# Mutating a minibinder against the ribonuclease P protein component

The target is the ribonuclease P protein component of Lactococcus lactis subsp. cremoris.

Target sequence: MAIKKTYRVKRSKDFDQIFSAKHSFANKRFVVYKLNTNQPHFRVGLSVSKKLGHAVLRNRIKRLLRHAVAEFKPYLVDEDFVIIARSGVETLSFEEVKKNLRHVLKLSKIYVDGEND

Starting binder sequence: PSEFDRMFADYFAFVLDNADSVEEAYSRLAAFLARNGLGRRLGDPAVREAMREIIVRANTDPDEGAREMLRVVRQ

Backbone model:
Amino acid sequence: MAIKKTYRVKRSKDFDQIFSAKHSFANKRFVVYKLNTNQPHFRVGLSVSKKLGHAVLRNRIKRLLRHAVAEFKPYLVDEDFVIIARSGVETLSFEEVKKNLRHVLKLSKIYVDGEND
Amino acid sequence: PSEFDRMFADYFAFVLDNADSVEEAYSRLAAFLARNGLGRRLGDPAVREAMREIIVRANTDPDEGAREMLRVVRQ
Repeated sequence: MAIKKTYRVKRSKDFDQIFSAKHSFANKRFVVYKLNTNQPHFRVGLSVSKKLGHAVLRNRIKRLLRHAVAEFKPYLVDEDFVIIARSGVETLSFEEVKKNLRHVLKLSKIYVDGEND
Repeated sequence: PSEFDRMFADYFAFVLDNADSVEEAYSRLAAFLARNGLGRRLGDPAVREAMREIIVRANTDPDEGAREMLRVVRQ
């Protein structure tokens, strides 16, 4: 398991608060919504639209995102955020997923003090 | 589209991706709409049924589903 469940946003109320804050950041492949909830560590939620494909494909994308977040863990600030995969993510290699995700996480200031893309 | 409309489209797609049933998706979307000041029409059974129909259809085009839902609840 790439990320422990304690690092995942779980409750509907928590997701609603993140979206309602409207602190959104985007690039070609991802949108990120964030909220500082004074947690002792980050918590992440994932969204992959059914428009992108069937369940097997969407689960692969979610797995790649979880692995990428796990690699980024030392560089992530203690905020709640939701990663939304945009059209085209389904065509990316894992290295391309990491590069694009790191970029939007840096733009949102969730990723700090780490590798440059 | 307004900042709220864009955010709602993202939330709508998120709910469709993460809900286990039409009724769960409806419940989450209705509560969210009400909390965001769009609850006025949710007491109308015809509106509630239209929202469920939109959820059922939206898997092929969640962005249009979200726009359609906002149209229904704002009238």

All structures and outcomes here come from computational prediction, and none has been measured in an experiment.

## Helix 4 and the helix 1 face

The starting binder is the first reference. Its E49, in helix 4, has no steady contact with the target. Would E49Q hurt binding?

Prediction: No, it likely has no real effect. Q49 also makes no lasting contact, which may explain why the charge is dispensable. A salt bridge appears between binder D63 and target K51 without evident benefit, and the reference stays.

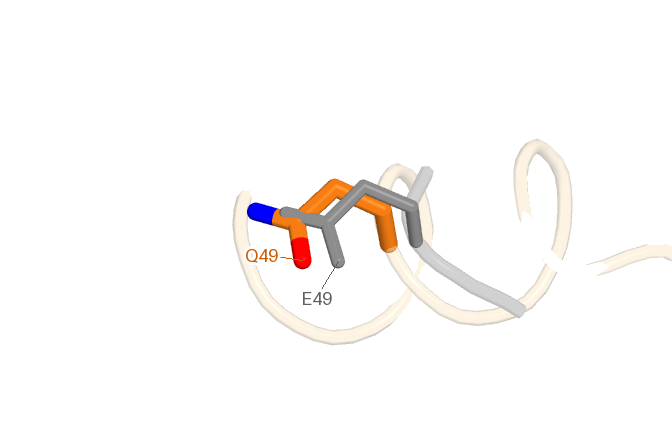
E49Q is shown with the old side chain gray and the new one orange; target residues, blue in close-ups, are too distant to appear here. In every panel, a dashed line is a polar contact in that particular model; the description keeps to bonds found in a majority of the models.

Binder M7, in helix 1, rests against target F19 and Y33. Is binding stronger or weaker with M7L?

Prediction: Neither; it is expected to be about equal. L7 keeps both aromatic partners and also reaches target K22, so leucine seems an adequate hydrophobic substitute. The reference retains M7.

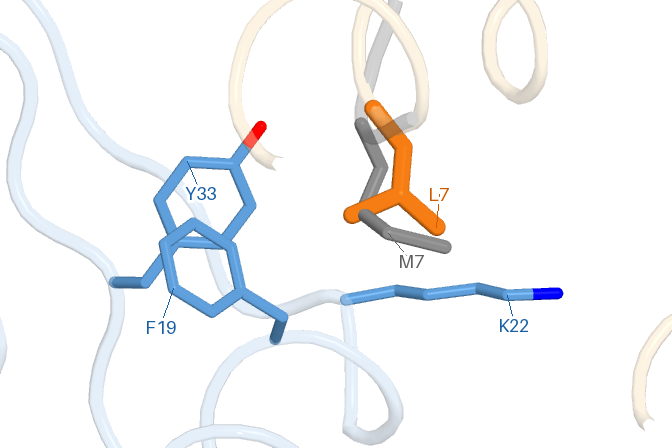
M7L is shown with target F19, K22 and Y33.

Binder F14, further along helix 1, lies against target F15, F19 and S47. What does F14Y do to affinity?

Prediction: It leaves the modelled affinity about unchanged, and F14 stays. Y14 keeps target F15 and F19 but loses S47. Binder D17 gives up its hydrogen bond to the target V48 backbone and its salt bridge to K62, while binder R28 gains a salt bridge to target D16. Such gains and losses may cancel.

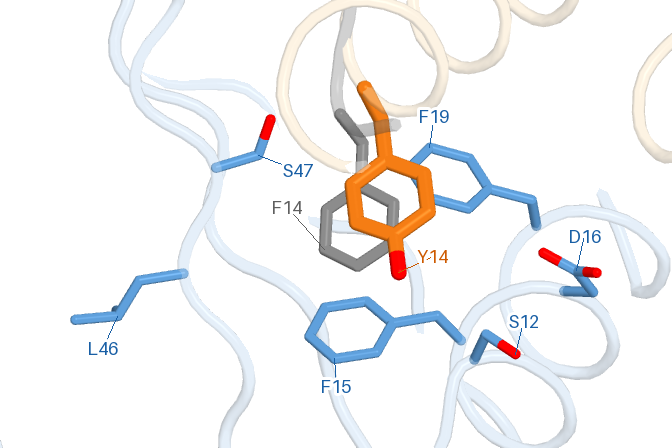
F14Y is shown with target residues including F15, F19 and S47.

## Helix 2 and the middle of helix 1

Binder R28, in helix 2, forms a hydrogen bond with target S12. Is R28K bad news for binding?

Prediction: Yes, binding is expected to suffer, so R28 stays. K28 only grazes target S12, and the hydrogen bond is gone. Since the positive charge is preserved, arginine's longer reach and branched hydrogen-bonding tip probably make the difference.

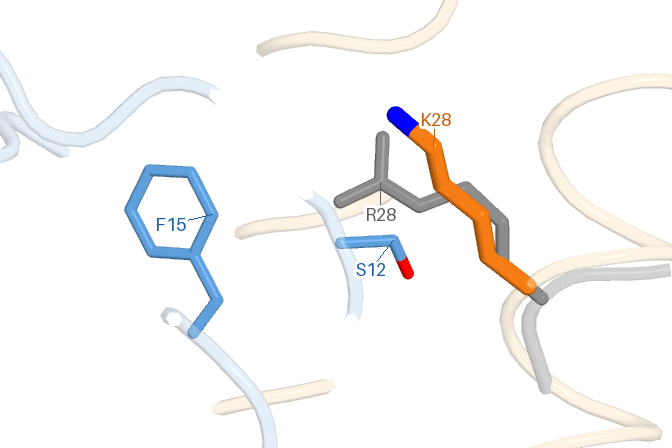
R28K is shown with target S12 and F15.

F14E puts an acidic side chain where the binder's ring meets target F15, F19 and S47. Does it reduce the binder's hold?

Prediction: Yes, the computed hold is greatly reduced, and the variant is dropped. The complex is too uncertain for new contacts to be read. A likely cause is the cost of burying a charge against two phenylalanines.

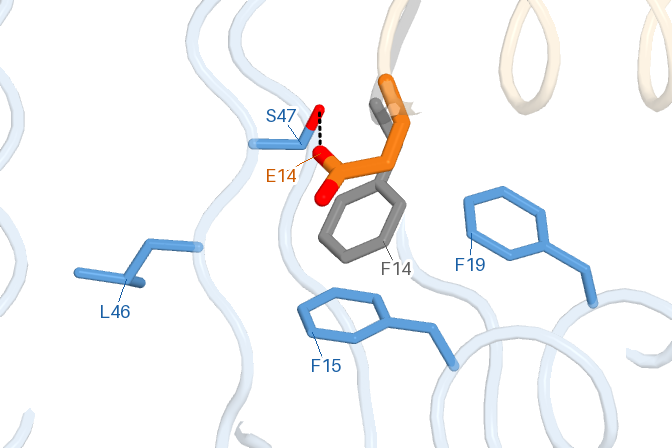
F14E is shown with target F15, F19, L46 and S47.

Binder A13, also in helix 1, only brushes target S47. Is A13L an improvement on the reference?

Prediction: No, it is a step backward, and A13 stays. L13 makes only faint contact with target S49 and K51. Binder L16 loses its backbone hydrogen bond to target K50, and binder D17 trades its bonds to target V48 and R58 for contacts with S49 and the K50 backbone. The added bulk may shift how the helix sits against this target loop.

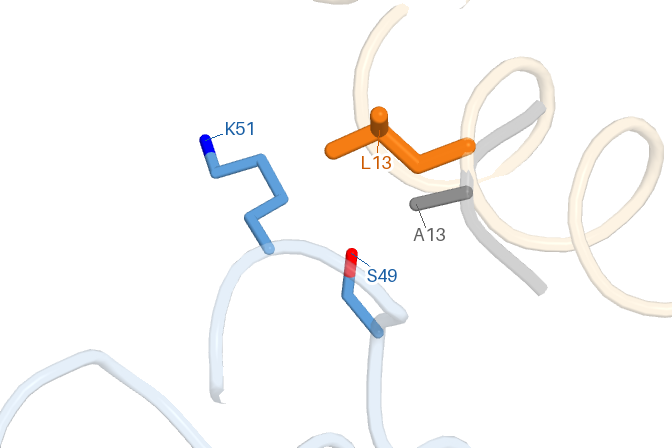
A13L is shown with target S49 and K51.

## The periphery and the K50–K51 patch

E49A shortens the binder's helix 4 glutamate, which has no regular partner on the target. Would it hurt binding?

Prediction: No, little effect is expected, and the reference is unchanged. A49 likewise has no steady contact. Together with E49Q, this suggests that the position matters little to the interface.

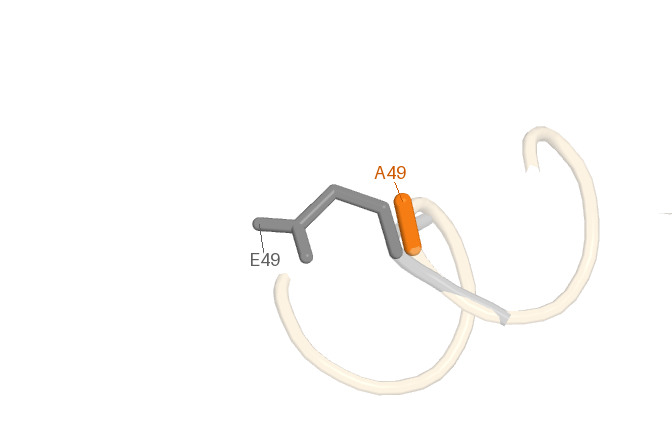
E49A is shown with no target residue near enough to draw.

Binder E3, at the start of helix 1, leans on target K22. Does E3P make binding stronger or weaker?

Prediction: Neither; modelled binding is about equal, and E3 stays. P3 scarcely reaches target K22. Elsewhere, binder N59 loses target K50 and binder D63 gains a salt bridge to target K51. Proline is often tolerated in a helix's first turn, which may apply here.

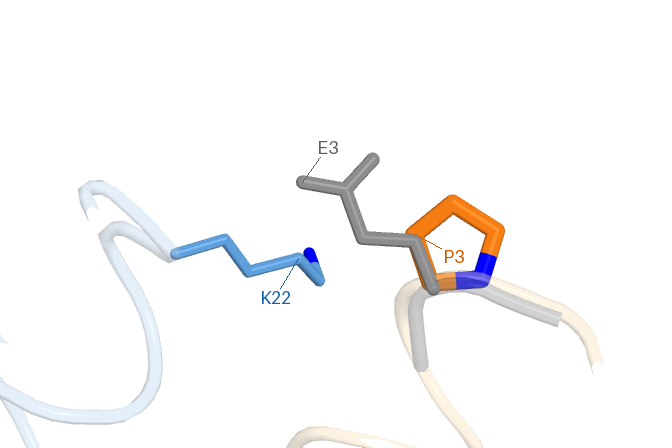
E3P is shown with target K22.

Binder F14 contacts target F15, F19 and S47, while binder N59, in helix 4, rests on target K50. What does F14L/N59E do to affinity?

Prediction: It leaves the computed affinity roughly unchanged, so the pair is not adopted. Both new residues keep the old partners, and E59 forms no salt bridge with target K50 despite its charge. Leucine appears able to occupy the hydrophobic site, although the two mutations could have offsetting effects.

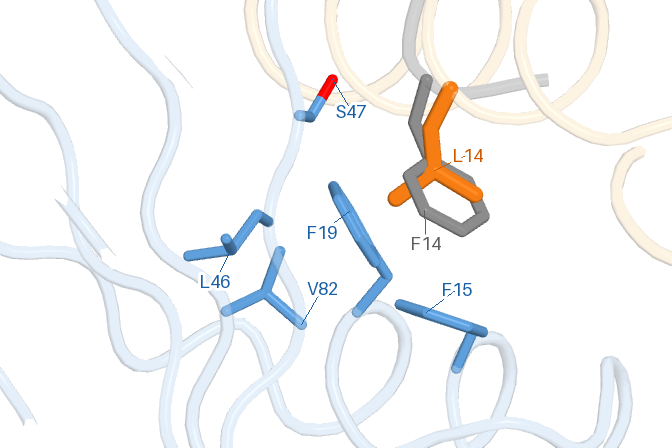
F14L is shown with target F15, F19, L46, S47 and V82.

Binder P62, in helix 5, sits against target K51. Is P62N bad news for binding?

Prediction: Yes, predicted binding suffers, and P62 is retained. N62 finds no stable partner, and binder N59 loses target K50. Proline's rigid ring may both shape this part of the binder and offer a nonpolar surface to the lysine's carbon chain.

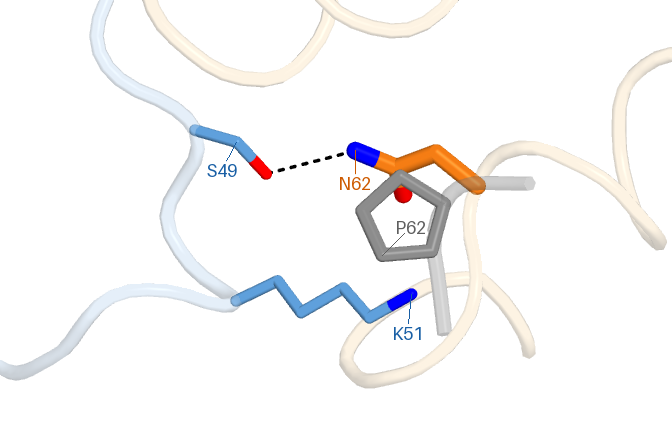
P62N is shown with target S49 and K51.

## The target helix from F15 to S20

Binder N36, in helix 2, makes only glancing contact with target S20. Does N36H reduce the binder's hold?

Prediction: No, the modelled hold becomes much firmer, and this variant is the new reference. H36 forms a hydrogen bond with target S20. Histidine's ring plausibly places a polar atom where asparagine cannot quite reach.

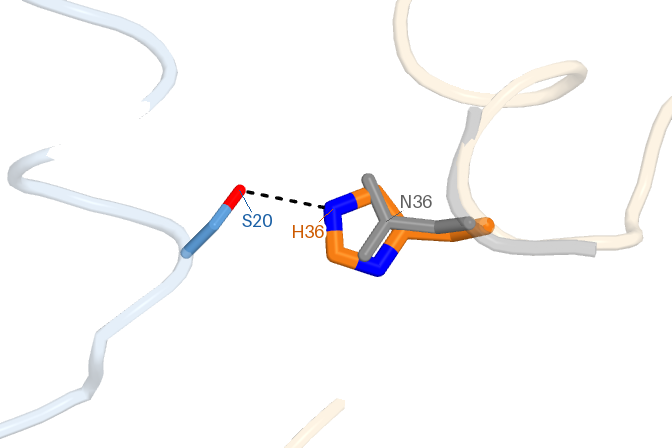
N36H is shown with target S20.

In binder helix 1, Y11 lies against target D16 and F19 and hydrogen-bonds to D16, while N18 lightly touches target L46 and K62. Is Y11N/N18Y an improvement on the reference?

Prediction: No, it is a large step backward and is discarded. No reliable bound arrangement emerges. Removing the ring at position 11 may leave a gap, and adding one at 18 may cause crowding, but their effects cannot be separated.

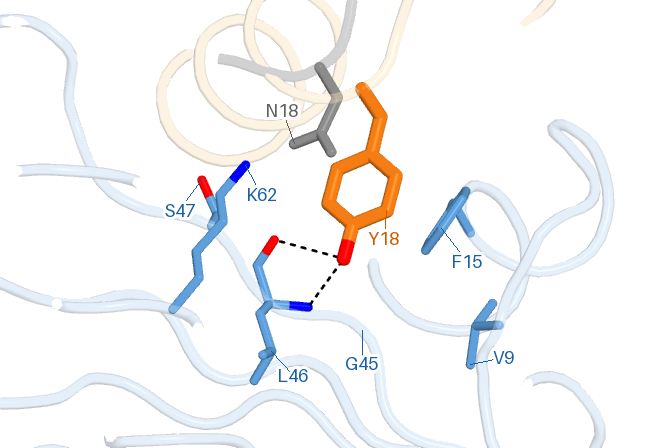
N18Y is shown with target residues including F15, L46 and K62.

Binder F14 meets target F15, F19 and S47, and binder F32, in helix 2, lies against target D16. Would F14L/F32L hurt binding?

Prediction: No, it is predicted to help, and both mutations join N36H in the reference. The leucines keep the same partners. New packing appears between binder D10 and target F19, binder Y11 and target F15, and binder R28 and target S12, although Y11 loses its hydrogen bond to target D16. Smaller side chains may let both helices settle closer. F14L/N59E is neutral on the starting binder, but neither leucine is tested alone, so the credit belongs to the pair.

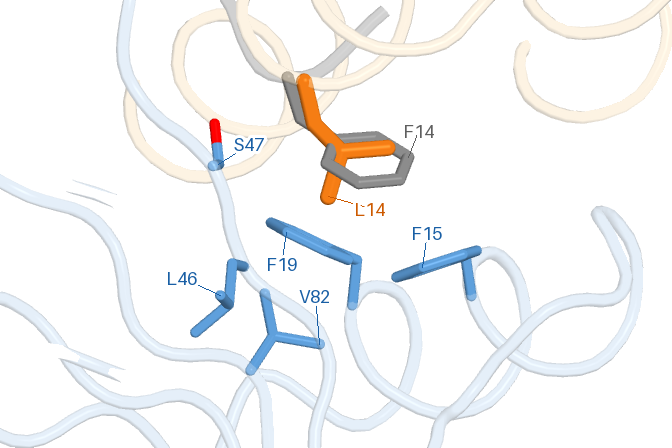
F14L is shown among target F15, F19, L46, S47 and V82.

## Polar contacts along helices 1 and 2

Binder D17, in helix 1, touches target V48, hydrogen-bonds to its backbone and forms salt bridges with target R58 and K62. Is binding stronger or weaker with D17M?

Prediction: It is expected to be much weaker, so D17 stays. M17 rests against target S47 and V48 but makes none of those polar bonds. Nonpolar contact apparently cannot replace a carboxylate beside this positively charged patch.

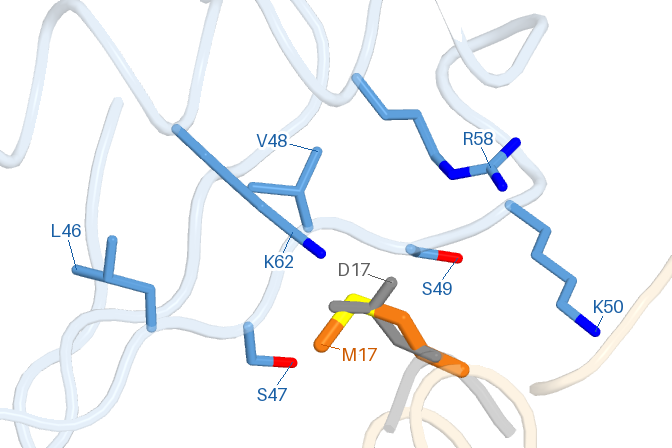
D17M is shown with target residues including S47, V48, R58 and K62.

In helix 1, binder D10 contacts target F19, Y33 and I84 and hydrogen-bonds to Y33, while binder Y11 contacts target F15, D16 and F19. What does D10M/Y11F do to affinity?

Prediction: It sharply lowers the computed affinity, and the reference stands. The binder cannot be placed with confidence, so its new contacts are unknown. Losing the bond to target Y33 is one possible cause, but the missing hydroxyl at binder position 11 could also matter.

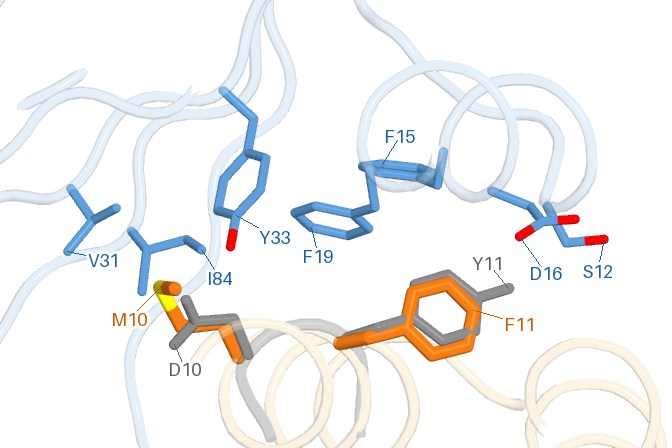
D10M/Y11F is shown with target residues including D16, F19, Y33 and I84.

In the current reference, binder N18 just skims target F15, L46 and K62. Is N18Q bad news for binding?

Prediction: No, it is good news: predicted binding rises, and Q18 enters the reference. It now packs against target F15, while binder D17 loses its packing against target V48. The extra methylene probably supplies useful reach while preserving the amide.

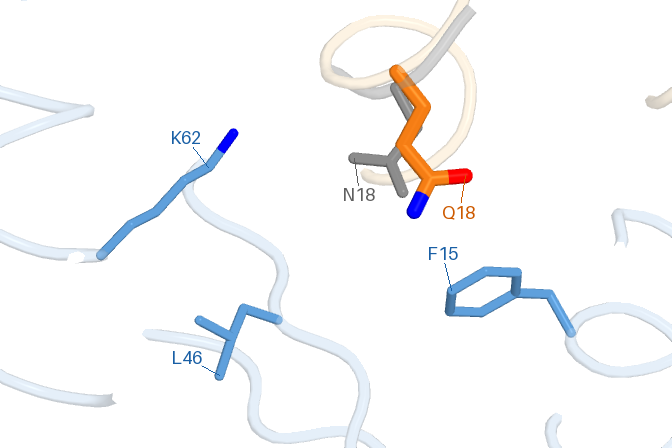
N18Q is shown with target F15, L46 and K62.

Binder H36 both rests on target S20 and hydrogen-bonds to it. Does H36Y reduce the binder's hold?

Prediction: Yes, the modelled hold is greatly reduced, and H36 stays. Y36 keeps both interactions and even adds a hydrogen bond to the target S20 backbone, so the contacts do not explain the loss.

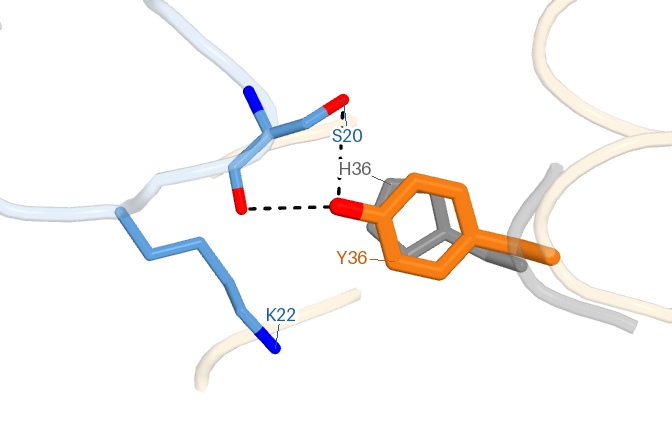
H36Y is shown with target S20 and K22.

## The whole interface

The best design carries F14L/N18Q/F32L/N36H. It is predicted to bind far better than the starting binder, and its interface is modelled with confidence.

Final binder sequence: PSEFDRMFADYFALVLDQADSVEEAYSRLAALLARHGLGRRLGDPAVREAMREIIVRANTDPDEGAREMLRVVRQ

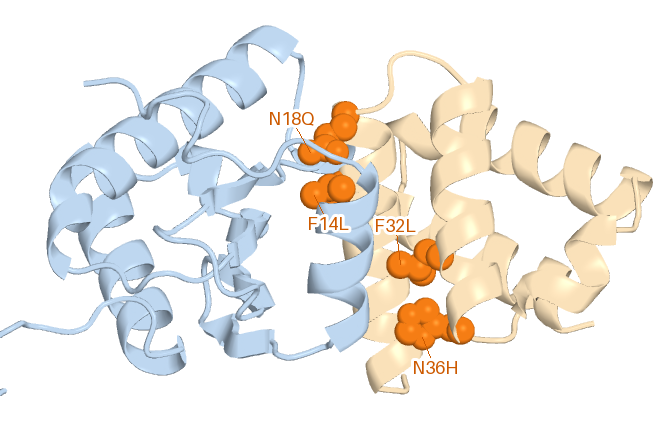
The final complex is shown with the target pale blue, the binder pale orange and the side chains that differ from the start as orange spheres.

The predictions favor a binder whose helix 1 covers target F15 and F19 with hydrophobic or aromatic side chains, here M7, Y11 and L14, with glutamine at 18 reaching F15. Acidic residues flank this patch: binder D10 hydrogen-bonds to target Y33, and binder D17 engages the target V48 backbone and K62.

On binder helix 2, they favor arginine at 28 by target S12 and histidine at 36 by target S20. Leucine at 32 is favored together with leucine at 14. Binder R35 forms a salt bridge with target D16, though no variant tests it. Proline at binder position 62 suits target K51, while positions 3 and 49 tolerate the substitutions tried.

The predictions argue against a negative charge at binder position 14, leucine's bulk at 13, a nonpolar replacement at 17, lysine at 28, tyrosine at 36 and asparagine at 62. They also disfavor stripping the polar groups from positions 10 and 11 together, or swapping the tyrosine at 11 with the asparagine at 18.